Scientist: The target is a SnoaL-like domain-containing protein from Cellvibrionales.

Target sequence: MKLVKIKFLILLLFQPIAHCGEPFLINESLVLDALKNFYHVLDINNYDKEKLQNIVTDDFLVFEASSKMNIDDFHSFLTHKDPNAEPLVETTWKLSDFRIYISDNSAHASYMNRGIFQHGTSLRVTVHWMESALLTNENGKLKIKFLNSNLISKNVEEFPPQPSG

Starting nanobody, numbered sequentially: QVQLVESGGGLVQAGGSLRLSCAASGSISILDKIGWYRQAPGKQREVVATSKKNGDINYADSVKGRFTISRDNDKNTVDLQMNNLKPEDTADYYCRALREGGFDLLYGYWGQGTQVTVSS

In silico complex, binder last:
Amino acid sequence: MKLVKIKFLILLLFQPIAHCGEPFLINESLVLDALKNFYHVLDINNYDKEKLQNIVTDDFLVFEASSKMNIDDFHSFLTHKDPNAEPLVETTWKLSDFRIYISDNSAHASYMNRGIFQHGTSLRVTVHWMESALLTNENGKLKIKFLNSNLISKNVEEFPPQPSG
Amino acid sequence: QVQLVESGGGLVQAGGSLRLSCAASGSISILDKIGWYRQAPGKQREVVATSKKNGDINYADSVKGRFTISRDNDKNTVDLQMNNLKPEDTADYYCRALREGGFDLLYGYWGQGTQVTVSS
């Protein structure tokens, strides 16, 4: 009687553990990488809509300057051209002062963002924002769900010194 | 959206006057800054006079007291009245505007230019 119960317990202990996949663990390095990659995708010389779609959620939302933009609105905003204006030819972003909060399946980050935008040869714009982002895990990939940008300052330089080419 | 077309250039004798006009295809009231720039042969382009949306006006030192910039919202033009012209005022004159198109958008526009020649 005792031998049968022990054999049954041993058999139960050797059952293969079925995994439905490892849980995706969010850490600060992954959040920083996702945010830096977002601005890499937005670079004027790198951007396309499919790249953006791959790094944001289907319900992606941006609040900026009293505007509410879904992914299609944001795409239109990023790609809007005025053929009579000097074209945007170079973009640079620098992120700093991160504060990151991590939950089981999401993260929130606040940070400072400095953008530099070159228009043709005659116009350079430096912009500073305070930003916050909500990121969520989608099938083992950390995607941006929500972005809020608050303008701090904008500085416009006409006829800036050109970098040596 | 915005096109700038200059007119009023030509040949004038020293001491004479010209009036340049910049017609905008959109309303000039939406422009954050509009003004006149010039480029003499072999020189860098320089500011002559600018008018900001807030009413601020700036002139280059070389033209103060001789040139006057004015907005005409009814005609949708920005004019440069040039008096007591000197040979060193000889240049291509350009209209330029800046317009904010949203939170981080900035549009810069150039006209095609009008030639001013001041003979001695």

All structures and outcomes here are model predictions, not measurements, and real binding may differ.

What does K33R+R96Y+L98I+Y107T do to the nanobody?

Colleague: K33 forms a salt bridge with target E158, and R96 with E86 and E158. L98 rests on target L123, while Y107 hydrogen-bonds to H80 and touches D82 and A85. The variant ranks far worse, and the model cannot place it reliably. Losing R96's charge pairing may contribute, but no substitution is isolated.

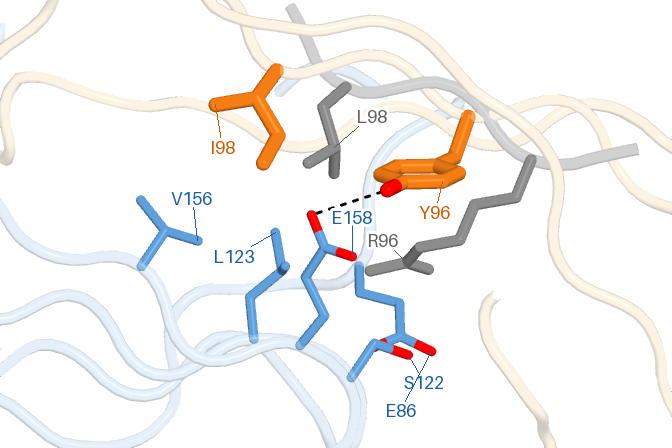
R96Y and L98I near target E86, L123 and E158, with old side chains gray, new ones orange and target residues blue. In every panel, a dashed line is a polar contact in that particular model; the discussion ignores those that don't recur across predictions.

Scientist: And R96N+L98H+L105M+G108Y?

Colleague: Besides R96 and L98, this changes L105, which grazes target F77 and K154, and G108, whose backbone hydrogen-bonds to that of target E86. It is predicted to be strongly deleterious, with no dependable pose. Asparagine cannot form salt bridges, and tyrosine may crowd the backbone pairing.

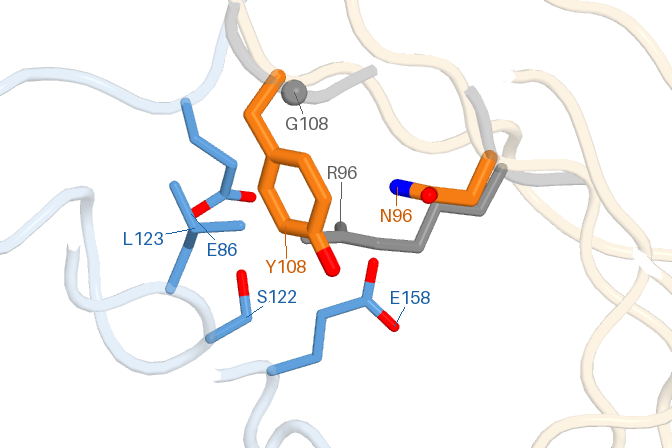
G108Y and R96N beside target E86, S122 and E158.

Scientist: What about F103Y+Y107F?

Colleague: In CDR3, F103 lies against target E64, A65, M69 and F77, and Y107 has its hydrogen bond to H80. This probably ranks worse, so the starting design remains the current lead. Y103 trades target E64 for S67. F107 keeps its neighbors and adds K81, but lacks the hydroxyl for that bond, a possible cost.

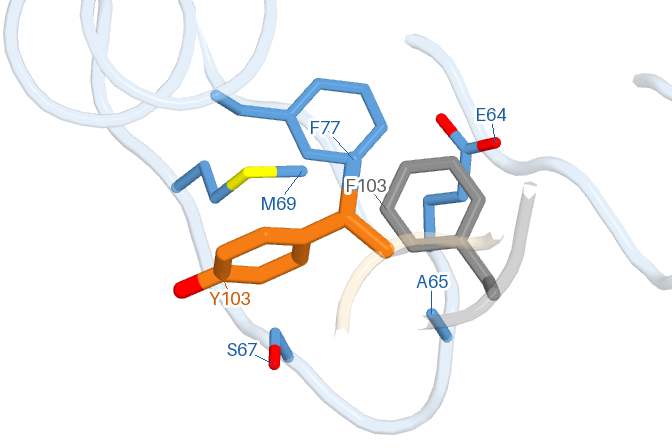
F103Y among target E64, S67, M69 and F77.

Scientist: How does D32S+N54D+L106E+Y107W fare?

Colleague: D32 and N54 make no lasting target contact. L106 sits on target L123, V125 and V156, and Y107 by H80. By the model, the variant is more likely to bind, and it becomes the current lead. E106 forms a salt bridge with target K154 and a backbone hydrogen bond to H119, while W107 moves onto L88 and H119. Binder D104 also escapes the like charge of target E64. Better charge matching plausibly helps, though the substitutions share the credit.

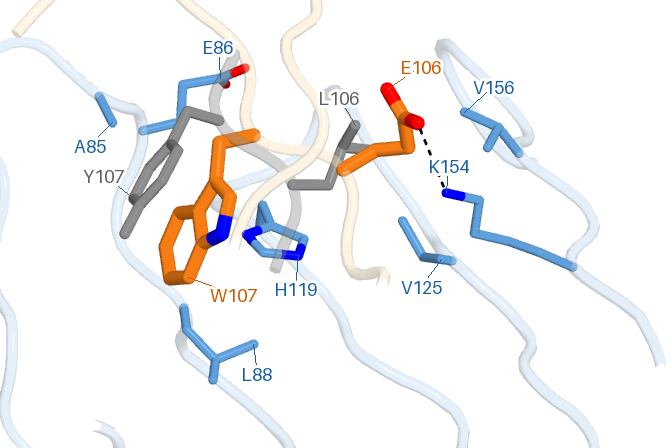
L106E and Y107W near target L88, H119, K154 and V156.

Scientist: From there, what of L105W+E106Y?

Colleague: L105 leans on target F117, and E106 pairs with K154. The combination is computed to be highly unfavorable, leaving the pose uncertain. The missing charge or the bulk of two adjacent rings could be responsible, so tryptophan alone cannot be judged.

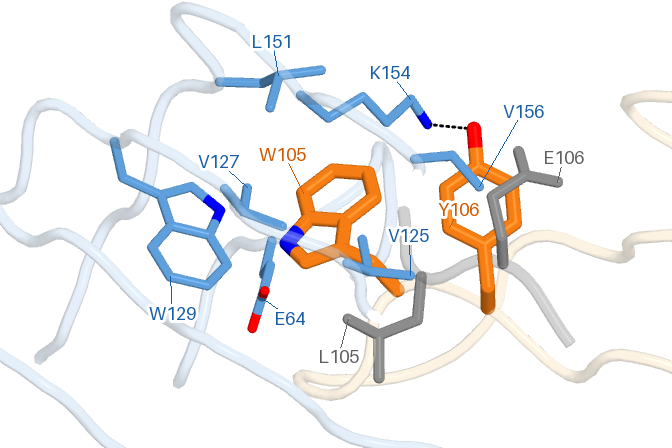
E106Y and L105W near target V125, K154 and V156.

Scientist: And F103N+Y109W?

Colleague: F103 now contacts target E64, M69, F74 and F77. Y109 hydrogen-bonds to target D82 and lies along N84 and A85. This ranks far worse, without a reliable placement. Asparagine presumably suits that largely hydrophobic patch poorly, and tryptophan lacks tyrosine's hydroxyl.

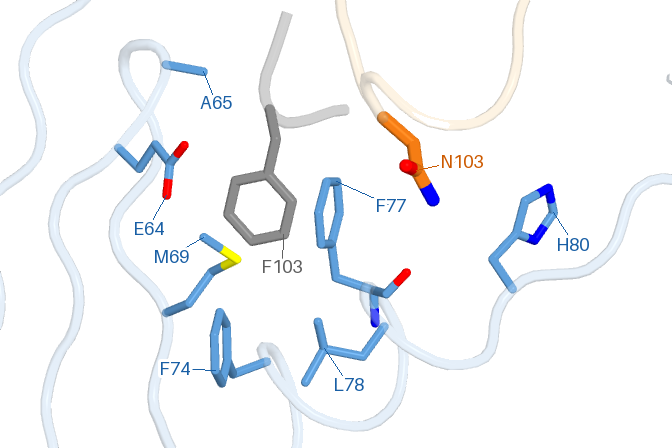
F103N overlaid on the earlier pose, near target M69, F74 and F77.

Scientist: What happens with E100D+D104G?

Colleague: E100 forms a salt bridge with target K154. D104 touches target L151, and its backbone bonds to K154. The pair is predicted to be beneficial and is carried forward. D100 keeps the bridge, while G104 only brushes target F117, V125, V127, W129 and K154. Binder L105 gains target F77, and L98 gains E158. Removing an acid from mostly nonpolar surroundings may let the loop settle, although E100D could contribute too.

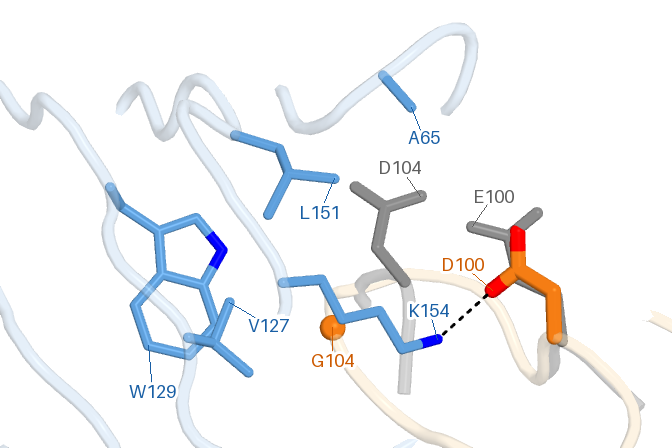
D104G and E100D near target V127, W129, L151 and K154.

Scientist: What about R99K+L105W?

Colleague: R99 has no stable target contact. L105 touches target F77 and F117, with a backbone bond to K154. This ranks better and becomes the current lead. W105 keeps those contacts and adds target L78, L88 and H119, though binder W110 loses its hydrogen bond to E86. K99 still makes no lasting contact, so the larger ring filling a hydrophobic pocket is the likelier explanation. Unlike in the earlier L105W variant, it is flanked by G104 and E106, which may matter.

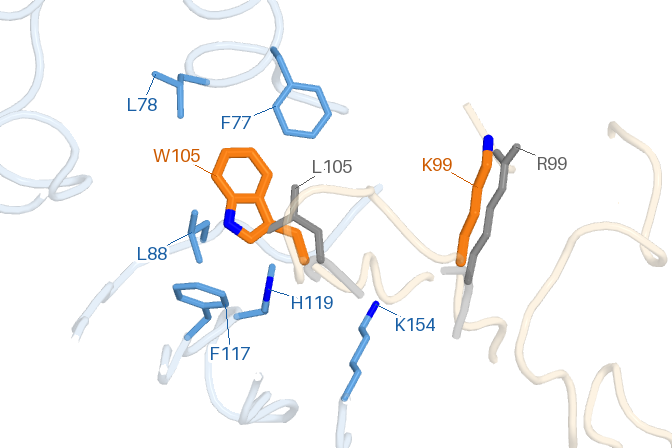
L105W and R99K, with target F77, L78, L88, F117 and H119.

Scientist: How about L98T+F103H?

Colleague: L98 contacts target L123 and E158, and F103 meets E64, F74 and F77. The model finds this far less likely to bind. T98 scarcely reaches its partners. H103 gains a hydrogen bond to target E64 and touches M69 but leaves F74, while binder W105 loses L78 and H119. The new bond apparently cannot offset the poorer packing.

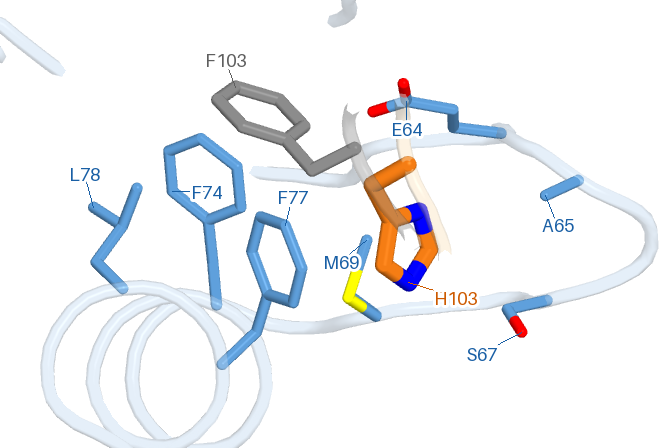
F103H among target E64, M69, F74 and F77.

Scientist: And R96D+G101P?

Colleague: R96 bridges target E86 and E158, hydrogen-bonds to S122 and touches L123. G101 skims target F77 and K154. The change is computed to be strongly unfavorable, with no trustworthy pose. Aspartate would face two acids that repel it, and proline may constrain the loop.

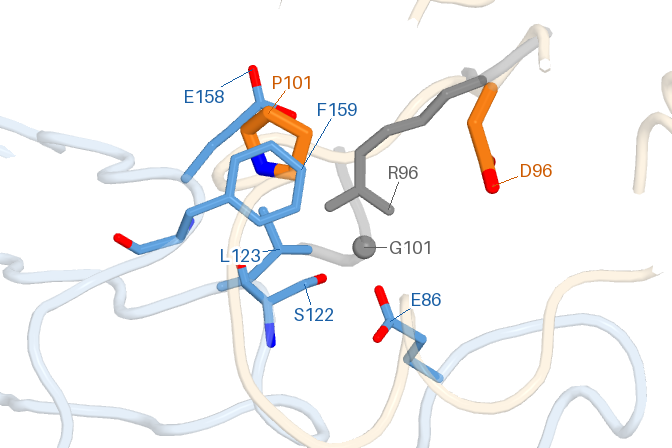
R96D and G101P overlaid on the earlier pose, near target E86, S122 and E158.

Scientist: What does G104L+W105L do?

Colleague: G104 makes only glancing contacts, including target V127 and W129, while W105 fills its pocket. This ranks far worse. L104 settles against target V127, W129 and L151, but L105 retains only F117 and the backbone bond to K154. The added packing seemingly cannot replace the tryptophan's, or a side chain at 104 may itself disturb the loop.

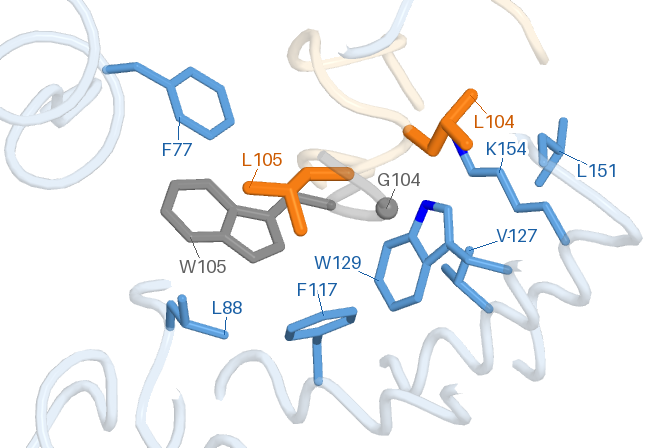
W105L and G104L near target F77, F117, V127 and W129.

Scientist: What of G101P+E106L?

Colleague: G101 lightly touches target F77 and K154, and E106 pairs with K154. It is predicted to be severely deleterious. P101 only grazes F77. L106 returns to target L123, V125 and V156, keeping the backbone bond to H119 but losing the salt bridge. Binder W105 and W107 both lose H119. The lost charge, a stiffer loop or both could explain it.

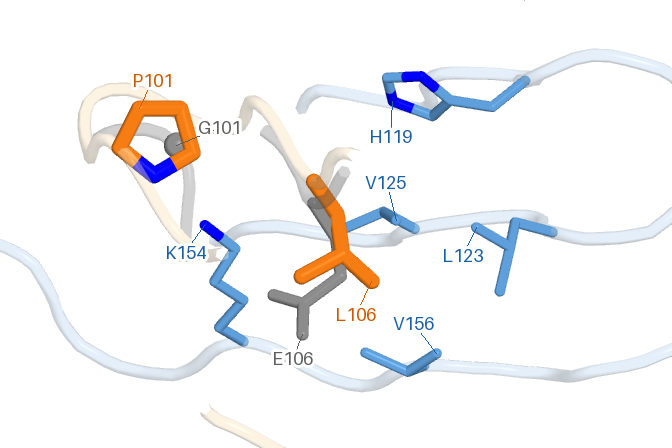
E106L and G101P near target H119, V125, K154 and V156.

Scientist: And R96N+F103D+G108Y+Y109I?

Colleague: R96 pairs with target E86 and E158, F103 meets F74 and F77, G108 bonds to E86's backbone, and Y109 to D82. By the model, binding is far less likely, and no clear pose emerges. Several anchors change together, and D103 would put an acid beside target E64, so the cause cannot be narrowed down.

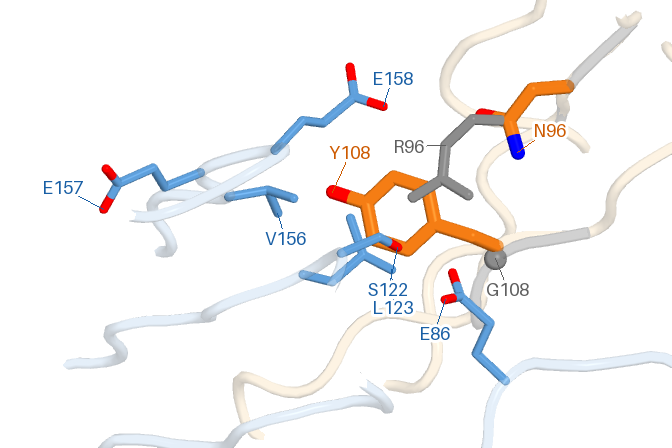
G108Y and R96N overlaid on the earlier pose, near target E86 and E158.

Scientist: How does G101S+F103Y+W107V+Y109R compare?

Colleague: G101 and F103 lie by target F77, W107 covers A85, L88 and H119, and Y109 bonds to D82. It ranks far worse, and the pose shifts. S101 just brushes target K154, Y103 bonds to E64's backbone but leaves F74, V107 moves to H119, L123 and V125, and R109 forms a salt bridge with D82. The new polar contacts may not make up for the lost aromatic packing.

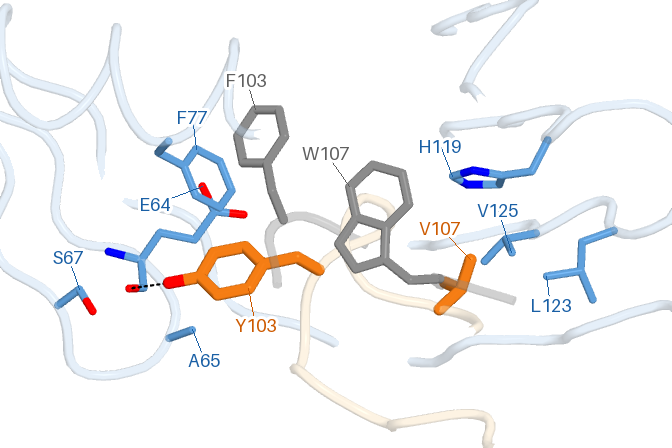
F103Y and W107V near target E64, F77, H119 and V125.

Scientist: What about L98A+G102F?

Colleague: L98 rests on target L123 and E158, and G102 hardly reaches F77. This is computed to be very unfavorable, with an unresolved pose. Alanine would offer less packing, and the loop may need glycine's flexibility at 102.

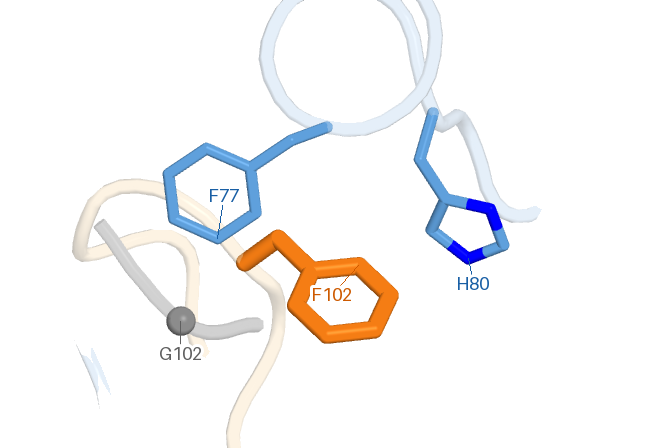
G102F beside target F77 and H80.

Scientist: And K33H+G101F+G102W+E106D?

Colleague: K33 pairs with target E158 and E106 with K154, while both glycines skim F77. The variant ranks far worse and cannot be positioned reliably. Histidine is mostly uncharged, aspartate has less reach, and two large rings may distort the loop. Any of these could matter.

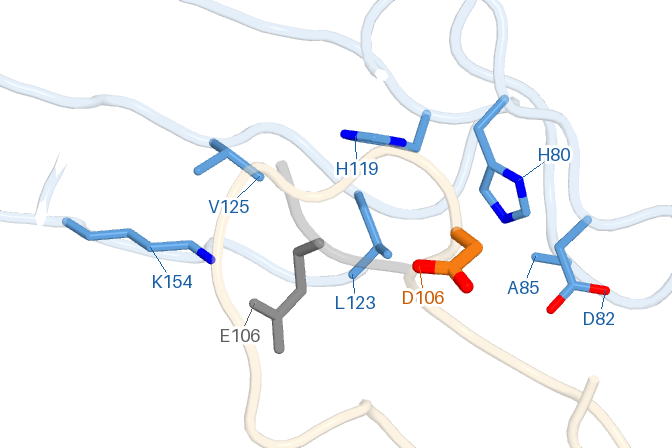
E106D overlaid on the earlier pose, near target H119, V125 and K154.

Scientist: Which design comes out best overall?

Colleague: The one carrying D32S+N54D+R99K+E100D+D104G+L105W+L106E+Y107W. It ranks far better than the start, with a confidently predicted interface.

Its sequence: QVQLVESGGGLVQAGGSLRLSCAASGSISILSKIGWYRQAPGKQREVVATSKKDGDINYADSVKGRFTISRDNDKNTVDLQMNNLKPEDTADYYCRALKDGGFGWEWGYWGQGTQVTVSS

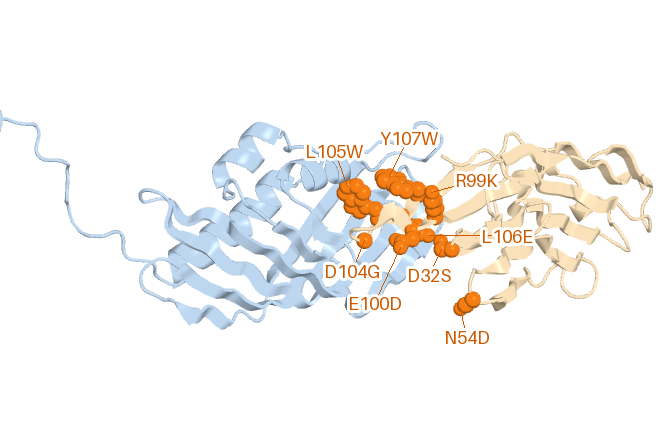
The whole final complex, with the target pale blue, the binder pale orange and side chains that differ from the start as orange spheres.

Scientist: So what does this target want from a binder?

Colleague: The predictions favor an interface built mainly on CDR3, with aromatic packing and matched charges. Binder F103 covers target F74 and F77, W105 fills the pocket of F77, L78, L88, F117 and H119, and W107 lies on A85, L88 and H119. L98 adds nonpolar contact with target L123.

Positive K33 and R96 face target E158, with R96 also reaching E86, while acidic D100 and E106 face target K154. G108 pairs with the backbone of target E86, and Y109 bonds to D82. Framework Y37 and W110 rest on target F159.

The predictions favor keeping glycine at 101, 102, 104 and 108, and avoiding polar replacements at 103, smaller side chains at 98 and 105, and loss of charge at 96 or 106. Because the substitutions all come in groups, each single-position preference remains an inference.